A binder for this site on SixA, a phosphohistidine phosphatase from Myxococcota, faces a mixed chemical surface. Nonpolar side chains on the target's helices lie beside charged ones, and neighboring loops expose polar backbone. Covering such a surface means displacing water, which is favorable over nonpolar atoms but costly wherever a polar group is left without a partner.

Target sequence: MRIYLVRHGDAIPEEEAGSDRDRWLSAKGREHARILGKLLREERVEPDVILTSPLPRAVQTAELLAQALDYIGIVTSLRCLEPSAQPRVAASEIVARGRSVIVVSHEPAISSLGAMLLGRPAFPQFRTAQCCVIENGKPTFTARADLDQIQPLHID

Starting binder sequence: SEAAKKKVLLFAEEGAEKFHEEFYIPNPSKKQEKRIRKKLSDFKDNVREQAKGMIKQLTGGDEKKIKELEEAVEEPIEEIFEDLEKKLFG

Modelled complex:
Amino acid sequence: MRIYLVRHGDAIPEEEAGSDRDRWLSAKGREHARILGKLLREERVEPDVILTSPLPRAVQTAELLAQALDYIGIVTSLRCLEPSAQPRVAASEIVARGRSVIVVSHEPAISSLGAMLLGRPAFPQFRTAQCCVIENGKPTFTARADLDQIQPLHID
Amino acid sequence: SEAAKKKVLLFAEEGAEKFHEEFYIPNPSKKQEKRIRKKLSDFKDNVREQAKGMIKQLTGGDEKKIKELEEAVEEPIEEIFEDLEKKLFG
Repeated sequence: MRIYLVRHGDAIPEEEAGSDRDRWLSAKGREHARILGKLLREERVEPDVILTSPLPRAVQTAELLAQALDYIGIVTSLRCLEPSAQPRVAASEIVARGRSVIVVSHEPAISSLGAMLLGRPAFPQFRTAQCCVIENGKPTFTARADLDQIQPLHID
Repeated sequence: SEAAKKKVLLFAEEGAEKFHEEFYIPNPSKKQEKRIRKKLSDFKDNVREQAKGMIKQLTGGDEKKIKELEEAVEEPIEEIFEDLEKKLFG
């Protein structure tokens, strides 16, 4: 099983959007989501399903990834991927959905989920538009849009 | 412990409920049933893999406690899979 954990791209301030929930991607966030999608395409990532938080910034990130990967399926929104969601509930959805799963979510939920999926006490905090990859219960690589590069993923 | 066992089984039960919601088809064709059975096999493998990670976390990595908890959940997890298969195909 391969799980691609993604924190949404940079989003406009709450003051500009009118609420935290309504924050959409900034121009930088859209650019970084496209760079992230390019990096994953270069790694020949072929997801069975793309799952996202229903919040606009996550949905926009997921749709930009879907476009970059030529993903034909539906981008599915799940409330269990919202910022305050429980990692166990999110993991239950992920294991039911396929063998290769992209998950777009938020801090602190996404790092808590990463720790749970690895069976570790902690997981490093994600940057916006960062993908961390777990394959068969092991950390493999991370894609950083801000650096336009892939790096080894080490978790103690 | 009984609390750790309960957490692992709750995860497997919730996963089975989500699988049923996603893939259940009443009176499936032979082709549909074959496809659902392949996805069910993948789901079982996914649950077993993630249960191992949960057990490591809940036991703090203690090998003796890991083995004890794995043995305690093995049969109940297989029962969850059997119940799911019955709900899908009768």

All structures and all shifts in binding described here come from computation, and none has been checked by experiment. The binder meets the target with two helices, and every edit is to the binder. Each mutant is made from, and compared with, the best design so far, initially the starting sequence.

Glu14Leu + Lys18Glu + Asn46Ser is far less likely to bind, by the model. On binder helix 1, Glu14 and Lys18 originally form salt bridges with target Arg88 and Glu93, while Asn46 on helix 2 hydrogen-bonds to target Arg99 and the backbone of Val95 and Gly98. The mutant cannot be placed reliably. Repulsion between the new glutamate and Glu93 is plausible, as is a serine too short to reach, but the effects cannot be separated.

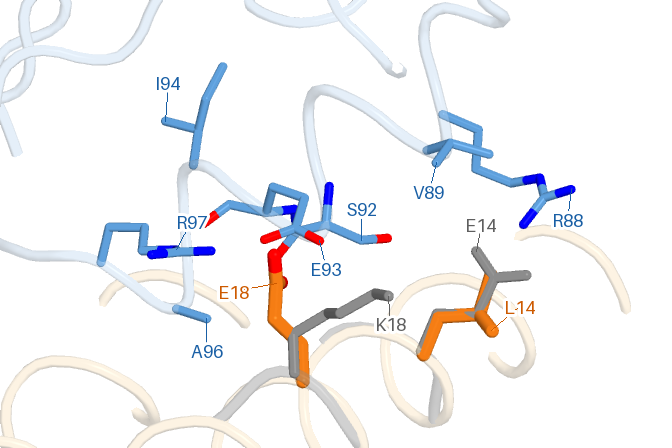
Lys18Glu and Glu14Leu are overlaid on the earlier pose near target Arg88 and Glu93, with old side chains gray, new ones orange and target residues blue. Throughout, dashed lines are the polar contacts of just the one model drawn; a bond that most other predictions lack is treated as absent in the text.

With Glu14Ala + Glu22Gly + Asp42Gly, predicted affinity falls. The binder gives up acidic side chains that pair with target Arg88 and Arg97 and rest against Arg99. No dependable structure shows what replaces these contacts. Poorer charge matching may contribute, and so may glycine's tendency to loosen helices.

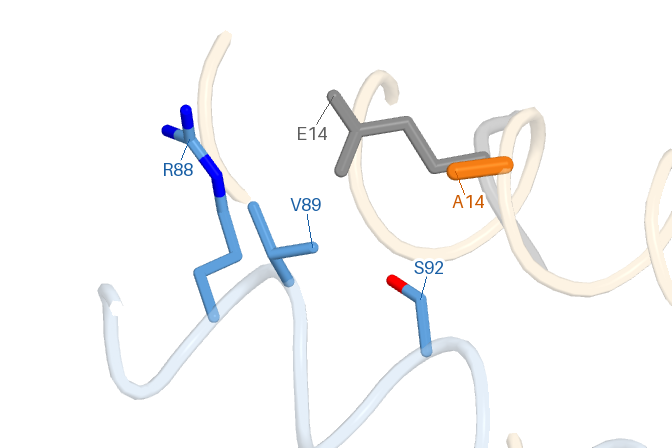
Glu14Ala is shown with target Arg88, Val89 and Ser92.

Phe23Asn is expected to reduce affinity greatly. Binder Phe23, on helix 1, only grazes target Ala96, and the mutant's position is uncertain, so contacts do not explain the loss. The ring may support the binder's own structure in a way that small, polar asparagine cannot.

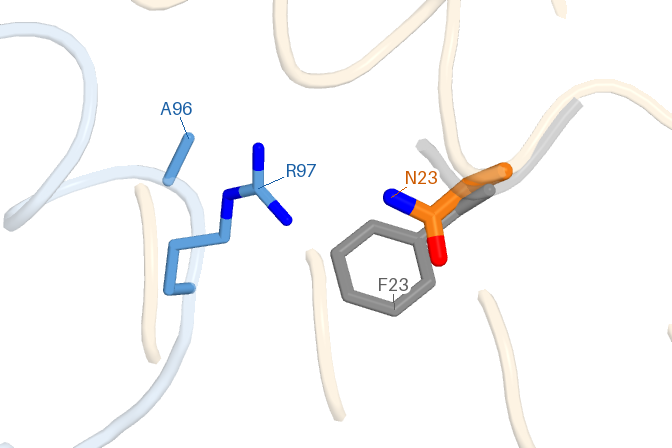
Phe23Asn is overlaid on the earlier pose beside target Ala96 and Arg97.

Lys7Glu makes predicted affinity rise sharply. The lysine on binder helix 1 makes only glancing contact with target Arg88, which shares its positive charge. Glutamate lies against that arginine and forms a salt bridge, probably turning repulsion into attraction. Helix 2 also gains contacts, with binder Val47 meeting target Val95 and binder Glu49 engaging target Met1. This mutant becomes the best design so far, and Glu7 is carried forward.

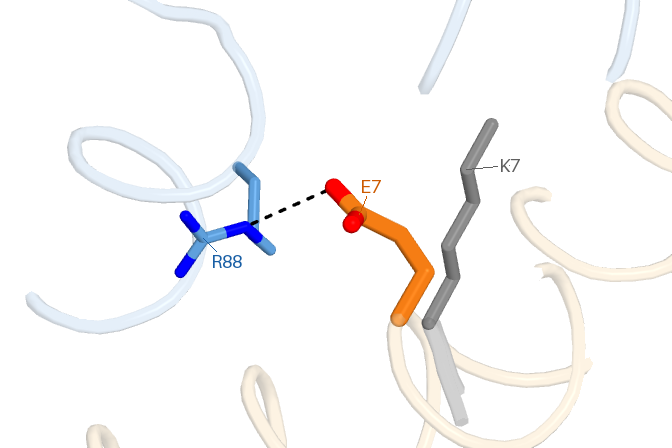
Lys7Glu is shown with target Arg88.

For Gly15Thr + Glu49Ile + Gln50Lys, the model makes binding much less likely. Beforehand, binder Gly15 sits close to target Ser92, Val95 and Ala96, Glu49 hydrogen-bonds to the backbone of target Met1, and Gln50 lies against target Met1, Val95 and Leu117. The new arrangement is unresolved. Threonine could crowd the helices, isoleucine's side chain cannot hydrogen-bond, and lysine would bring charge into a nonpolar patch.

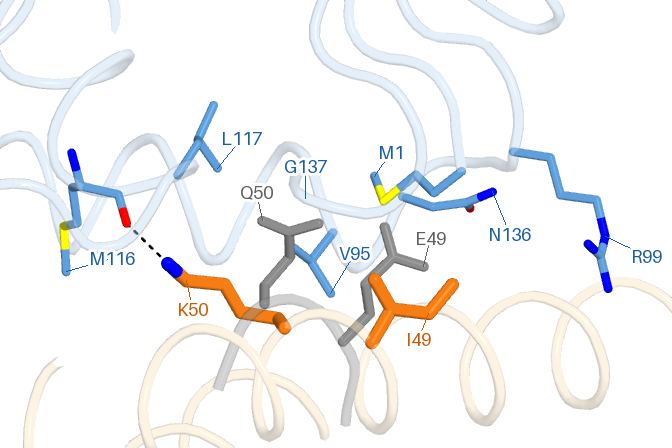
Gln50Lys and Glu49Ile appear among target Met1, Val95, Leu117 and Asn136.

Phe43Met causes a large fall in predicted affinity. The ring on binder helix 2 covers target Val95 and Ala96, which methionine hardly reaches, and binder Glu49 and Gln50 lose their packing against target Met1. A new salt bridge from binder Asp42 to target Arg99 does not compensate. Both side chains are hydrophobic, so the ring's breadth and rigidity probably matter.

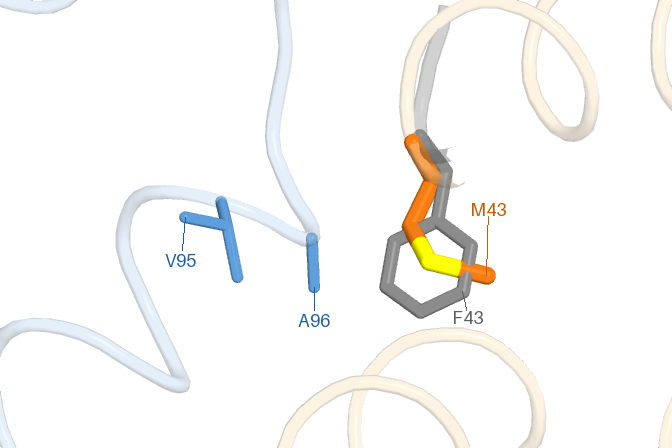
Phe43Met is shown against target Val95 and Ala96.

The Phe19Arg mutant is much less likely to bind, by the model. Binder Phe19, on helix 1, just brushes target Ala96, and no trustworthy placement emerges for the arginine. That light contact explains little, although lost packing within the binder or a positive charge near target Arg97 could be responsible.

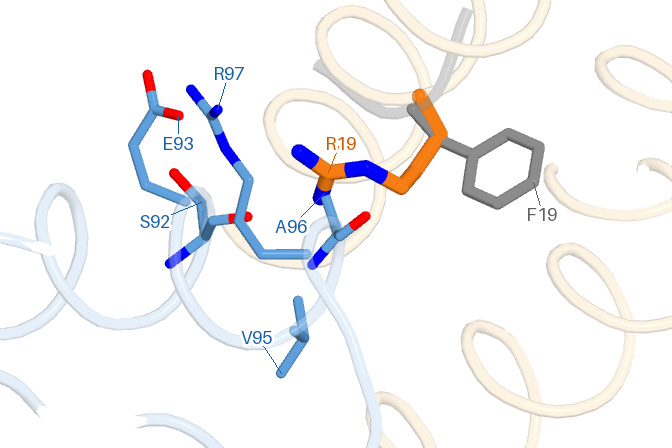
Phe19Arg is overlaid on the earlier pose near target Glu93, Ala96 and Arg97.

Lys56Trp is expected to reduce affinity substantially. On binder helix 2, lysine touches target Gly119 and sits near the like charge of Arg120. Tryptophan keeps the former contact and removes the charge, which looks harmless locally. However, binder Val47 loses its packing with target Val95, as do Glu49 and Gln50 with target Met1, suggesting that the bulky ring shifts the helix.

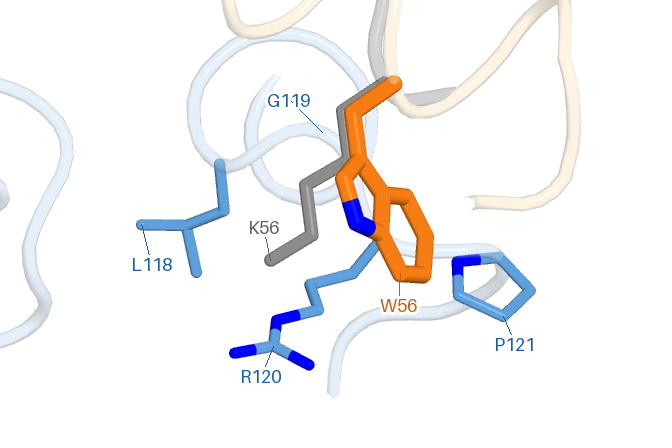
Lys56Trp appears beside target Leu118, Gly119, Arg120 and Pro121.

Predicted affinity falls steeply with Leu10Gly + Glu22Ile + Asp42Pro. Glycine surrenders most of leucine's contact with target Arg88, and isoleucine touches target Arg97 without a salt bridge. Proline still meets target Arg99, but farther along helix 2 the binder loses contacts from Val47 and Glu49. Glycine and proline both tend to destabilize helices, so the damage may be partly structural.

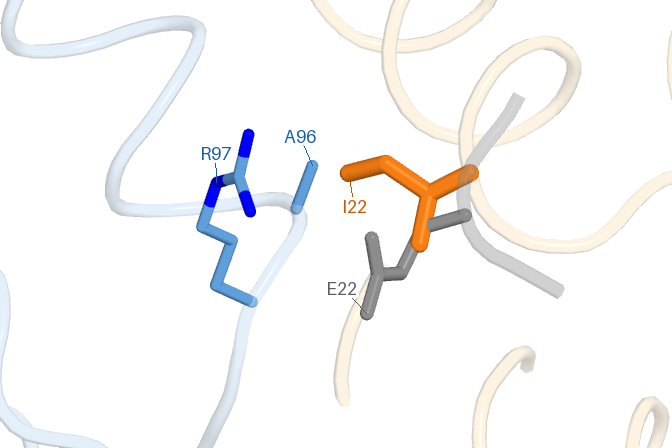
Glu22Ile is shown with target Ala96 and Arg97.

Glu49Asp leaves the design far less likely to bind, by the model. Binder Glu49 hydrogen-bonds to the backbone of target Met1 and rests against Met1 and Asn136, whereas aspartate only skims Asn136. Binder Gln50 also loses its Met1 contact, though Asp42 gains a salt bridge to target Arg99. Aspartate has the same charge but is one methylene shorter, which points to reach as the requirement.

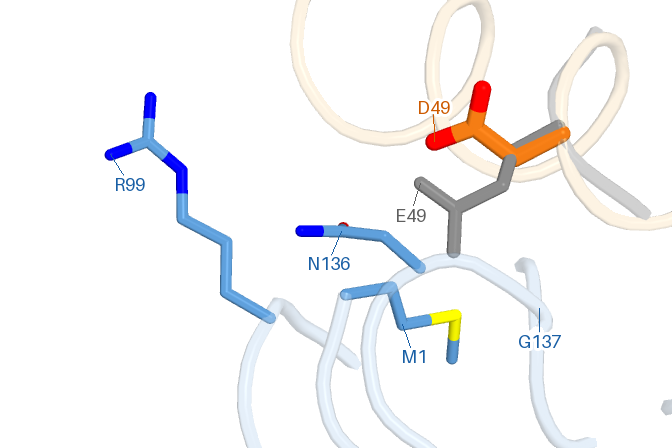
Glu49Asp appears with target Met1, Arg99, Asn136 and Gly137.

Gly15Tyr + Lys18Asn + Phe23Tyr is expected to reduce affinity greatly. These helix 1 edits put a large ring where glycine approaches the target helix, remove the lysine that pairs with target Glu93, and add a hydroxyl near target Ala96 and Arg97. Crowding and the missing salt bridge are reasonable suspects, but the model settles on no reliable complex.

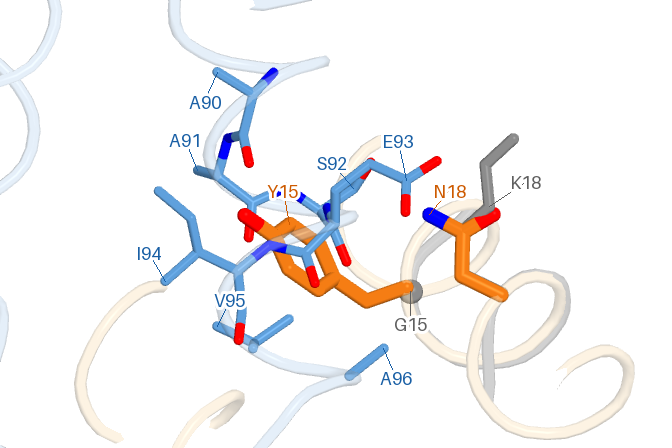
Gly15Tyr and Lys18Asn are overlaid on the earlier pose by target Ser92, Glu93, Val95 and Ala96.

With Gly15Ala + Phe23His + Gly53Ser, predicted affinity rises. Each original residue makes only faint contact. Now binder Ala15 rests on target Ser92, His23 hydrogen-bonds to the backbone of target Ala96, and Ser53 on helix 2 does the same with target Leu117. Binder Phe19 and Glu22 also settle against target Ala96 and Arg97, and Gln50 bonds to the backbone of target Met116, although it and Glu49 lose packing with Met1. Filling small gaps and satisfying backbone groups probably helps, but no single edit can take the credit. All three are carried forward in the best design so far.

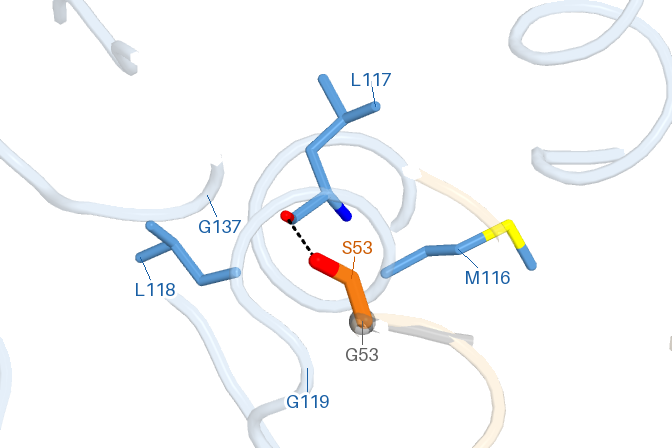
Gly53Ser is shown near target Met116, Leu117 and Gly119.

Glu22Leu leaves predicted affinity about the same. The binder trades its salt bridge with target Arg97 for nonpolar contact with Ala96 and Arg97. Binder Lys18 takes over from Phe19 in touching Ala96, but also approaches the like charge of Arg97. Gains and losses seem to cancel, and Glu22 stays.

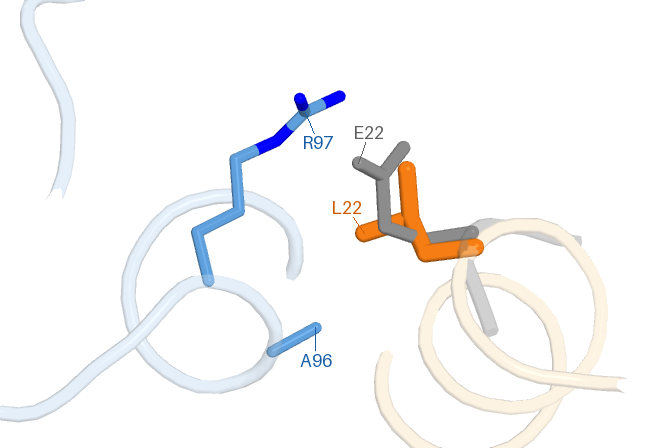
Glu22Leu appears beside target Ala96 and Arg97.

Phe11Val makes binding far less likely, by the model. From binder helix 1, phenylalanine spans target Arg88, Ala91, Ser92 and Val95, while valine reaches only Arg88. The salt bridge from binder Glu7 disappears too, along with packing by Phe19 and Glu22, and new contacts from binder Glu14 and Gln57 do not make up for this. The ring appears to seat the helix as well as cover the target.

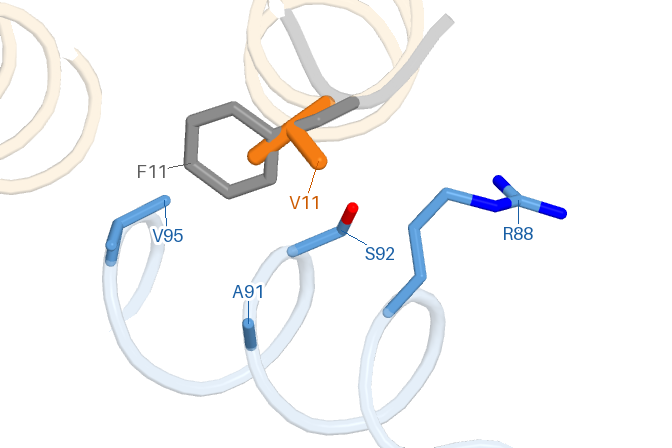
Phe11Val is shown with target Arg88, Ala91, Ser92 and Val95.

Phe19Ile + Phe43Leu + Met54Gly is expected to reduce affinity. Binder Ile19 maintains contact with target Ala96, but Leu43 lets go of target Val95, and Gly54 on helix 2 retains little of methionine's contact with target Met116. Less buried nonpolar surface is a likely cause, consistent with Phe43Met, though each edit's share is unknown.

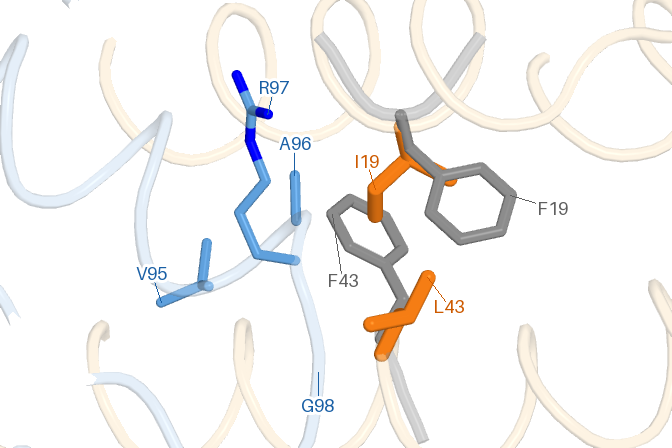
Phe43Leu and Phe19Ile appear near target Val95, Ala96 and Arg97.

Glu14Leu alone is about as likely to bind as the best design so far, by the model. The salt bridge to target Arg88 gives way to packing against target Val89 and Ser92, and the backbone of binder Phe11 gains a hydrogen bond to Ser92. Perhaps the exchange is affordable because binder Glu7 already pairs with that arginine. Glu14 is retained.

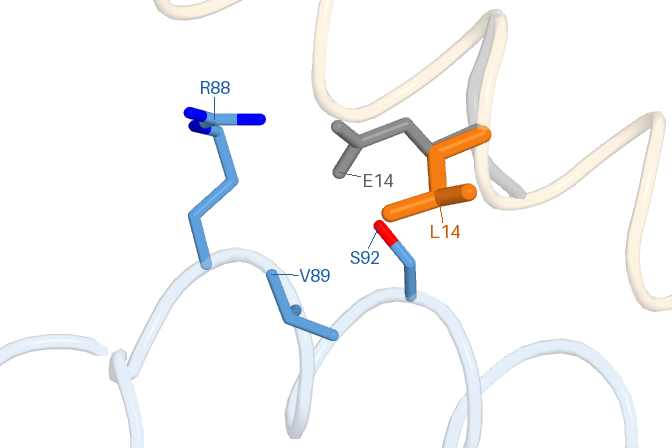
Glu14Leu is shown beside target Arg88, Val89 and Ser92.

Gln50Val is expected to enhance affinity. On binder helix 2, valine keeps glutamine's contacts with target Val95 and Leu117 while giving up the hydrogen bond to the Met116 backbone, and binder Ser53 now nestles against Leu117. A compact nonpolar side chain may suit this patch because burying an amide costs more than its hydrogen bond repays. Val50 joins the best design so far.

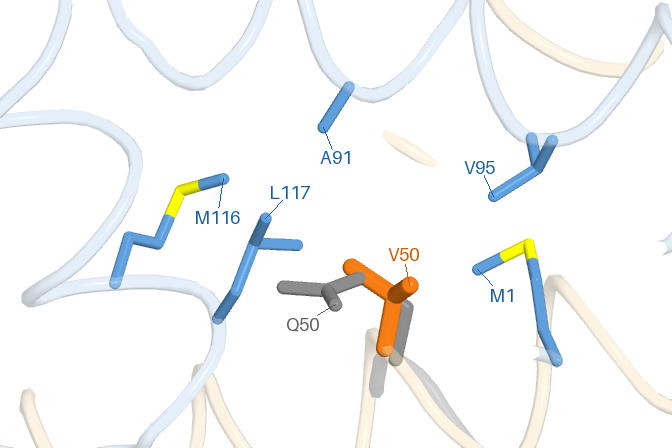
Gln50Val appears among target Val95, Met116 and Leu117.

With Glu7Arg + Phe11Leu + Glu14Trp, predicted affinity falls. Target Arg88 loses its acidic partners and faces a positive charge from binder Arg7. Leu11 only grazes the surface that phenylalanine covers, while Trp14 leans on target Val89 and binder Met54 gains contact with Arg88. The result agrees with the single edits at positions 7 and 11, without showing which change matters most.

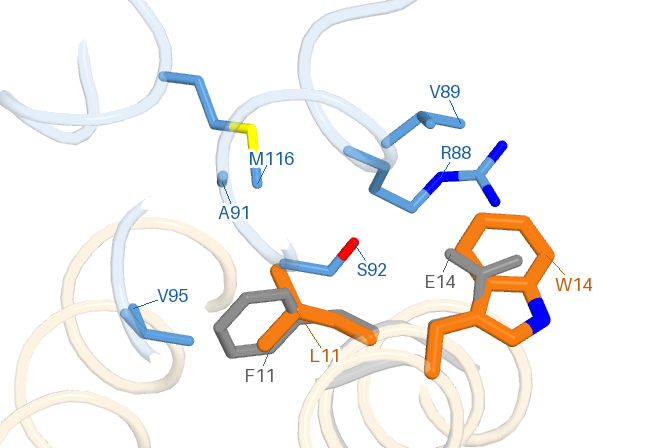
Phe11Leu and Glu14Trp are shown with target Arg88, Val89, Ala91 and Ser92.

The best design overall carries Lys7Glu + Gly15Ala + Phe23His + Gln50Val + Gly53Ser. Its interface is modelled with confidence, and it is predicted to be far more likely to bind than the starting design.

Final binder sequence: SEAAKKEVLLFAEEAAEKFHEEHYIPNPSKKQEKRIRKKLSDFKDNVREVAKSMIKQLTGGDEKKIKELEEAVEEPIEEIFEDLEKKLFG

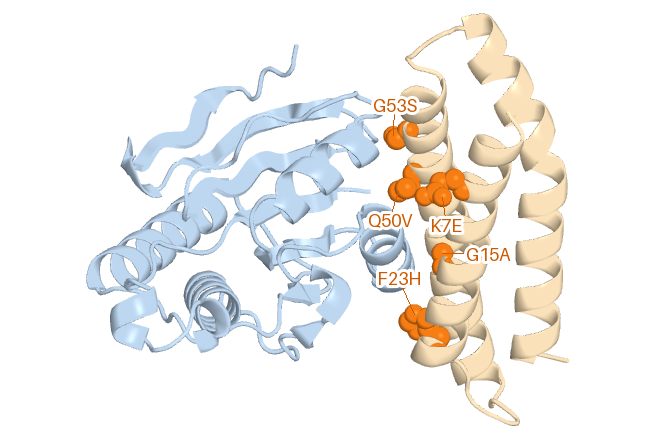
The whole final complex shows the target in pale blue and the binder in pale orange, with side chains that differ from the start as orange spheres.

The predictions favor a nonpolar center built around target Val95. Binder positions 11 and 43 do best with phenylalanine, whose ring covers more of the target helix than the replacements tried, and position 50 prefers valine to glutamine against target Val95 and Leu117. Binder Leu10, Phe19 and Met54 extend the packing to target Arg88, Ala96 and Met116.

Around that center, the model favors glutamate at binder position 7, opposite target Arg88, and glutamate's full length at 49 to reach target Met1. Alanine at 15, histidine at 23 and serine at 53 are favored as a set, adding close contact and hydrogen bonds to the target backbone. Binder Lys18 and Asn46 make well-matched polar contacts, though they are tested only alongside other edits. Positions 14 and 22 are more forgiving, each accepting leucine in place of a salt-bridging glutamate.

The predictions argue against positive charge at binder positions 7 and 19, smaller side chains at 11, 43 and 49, asparagine at 23 and tryptophan at 56. With less certainty, because the evidence comes from combined edits, they also discourage bulk at 15 and new glycines or prolines in the contacting helices.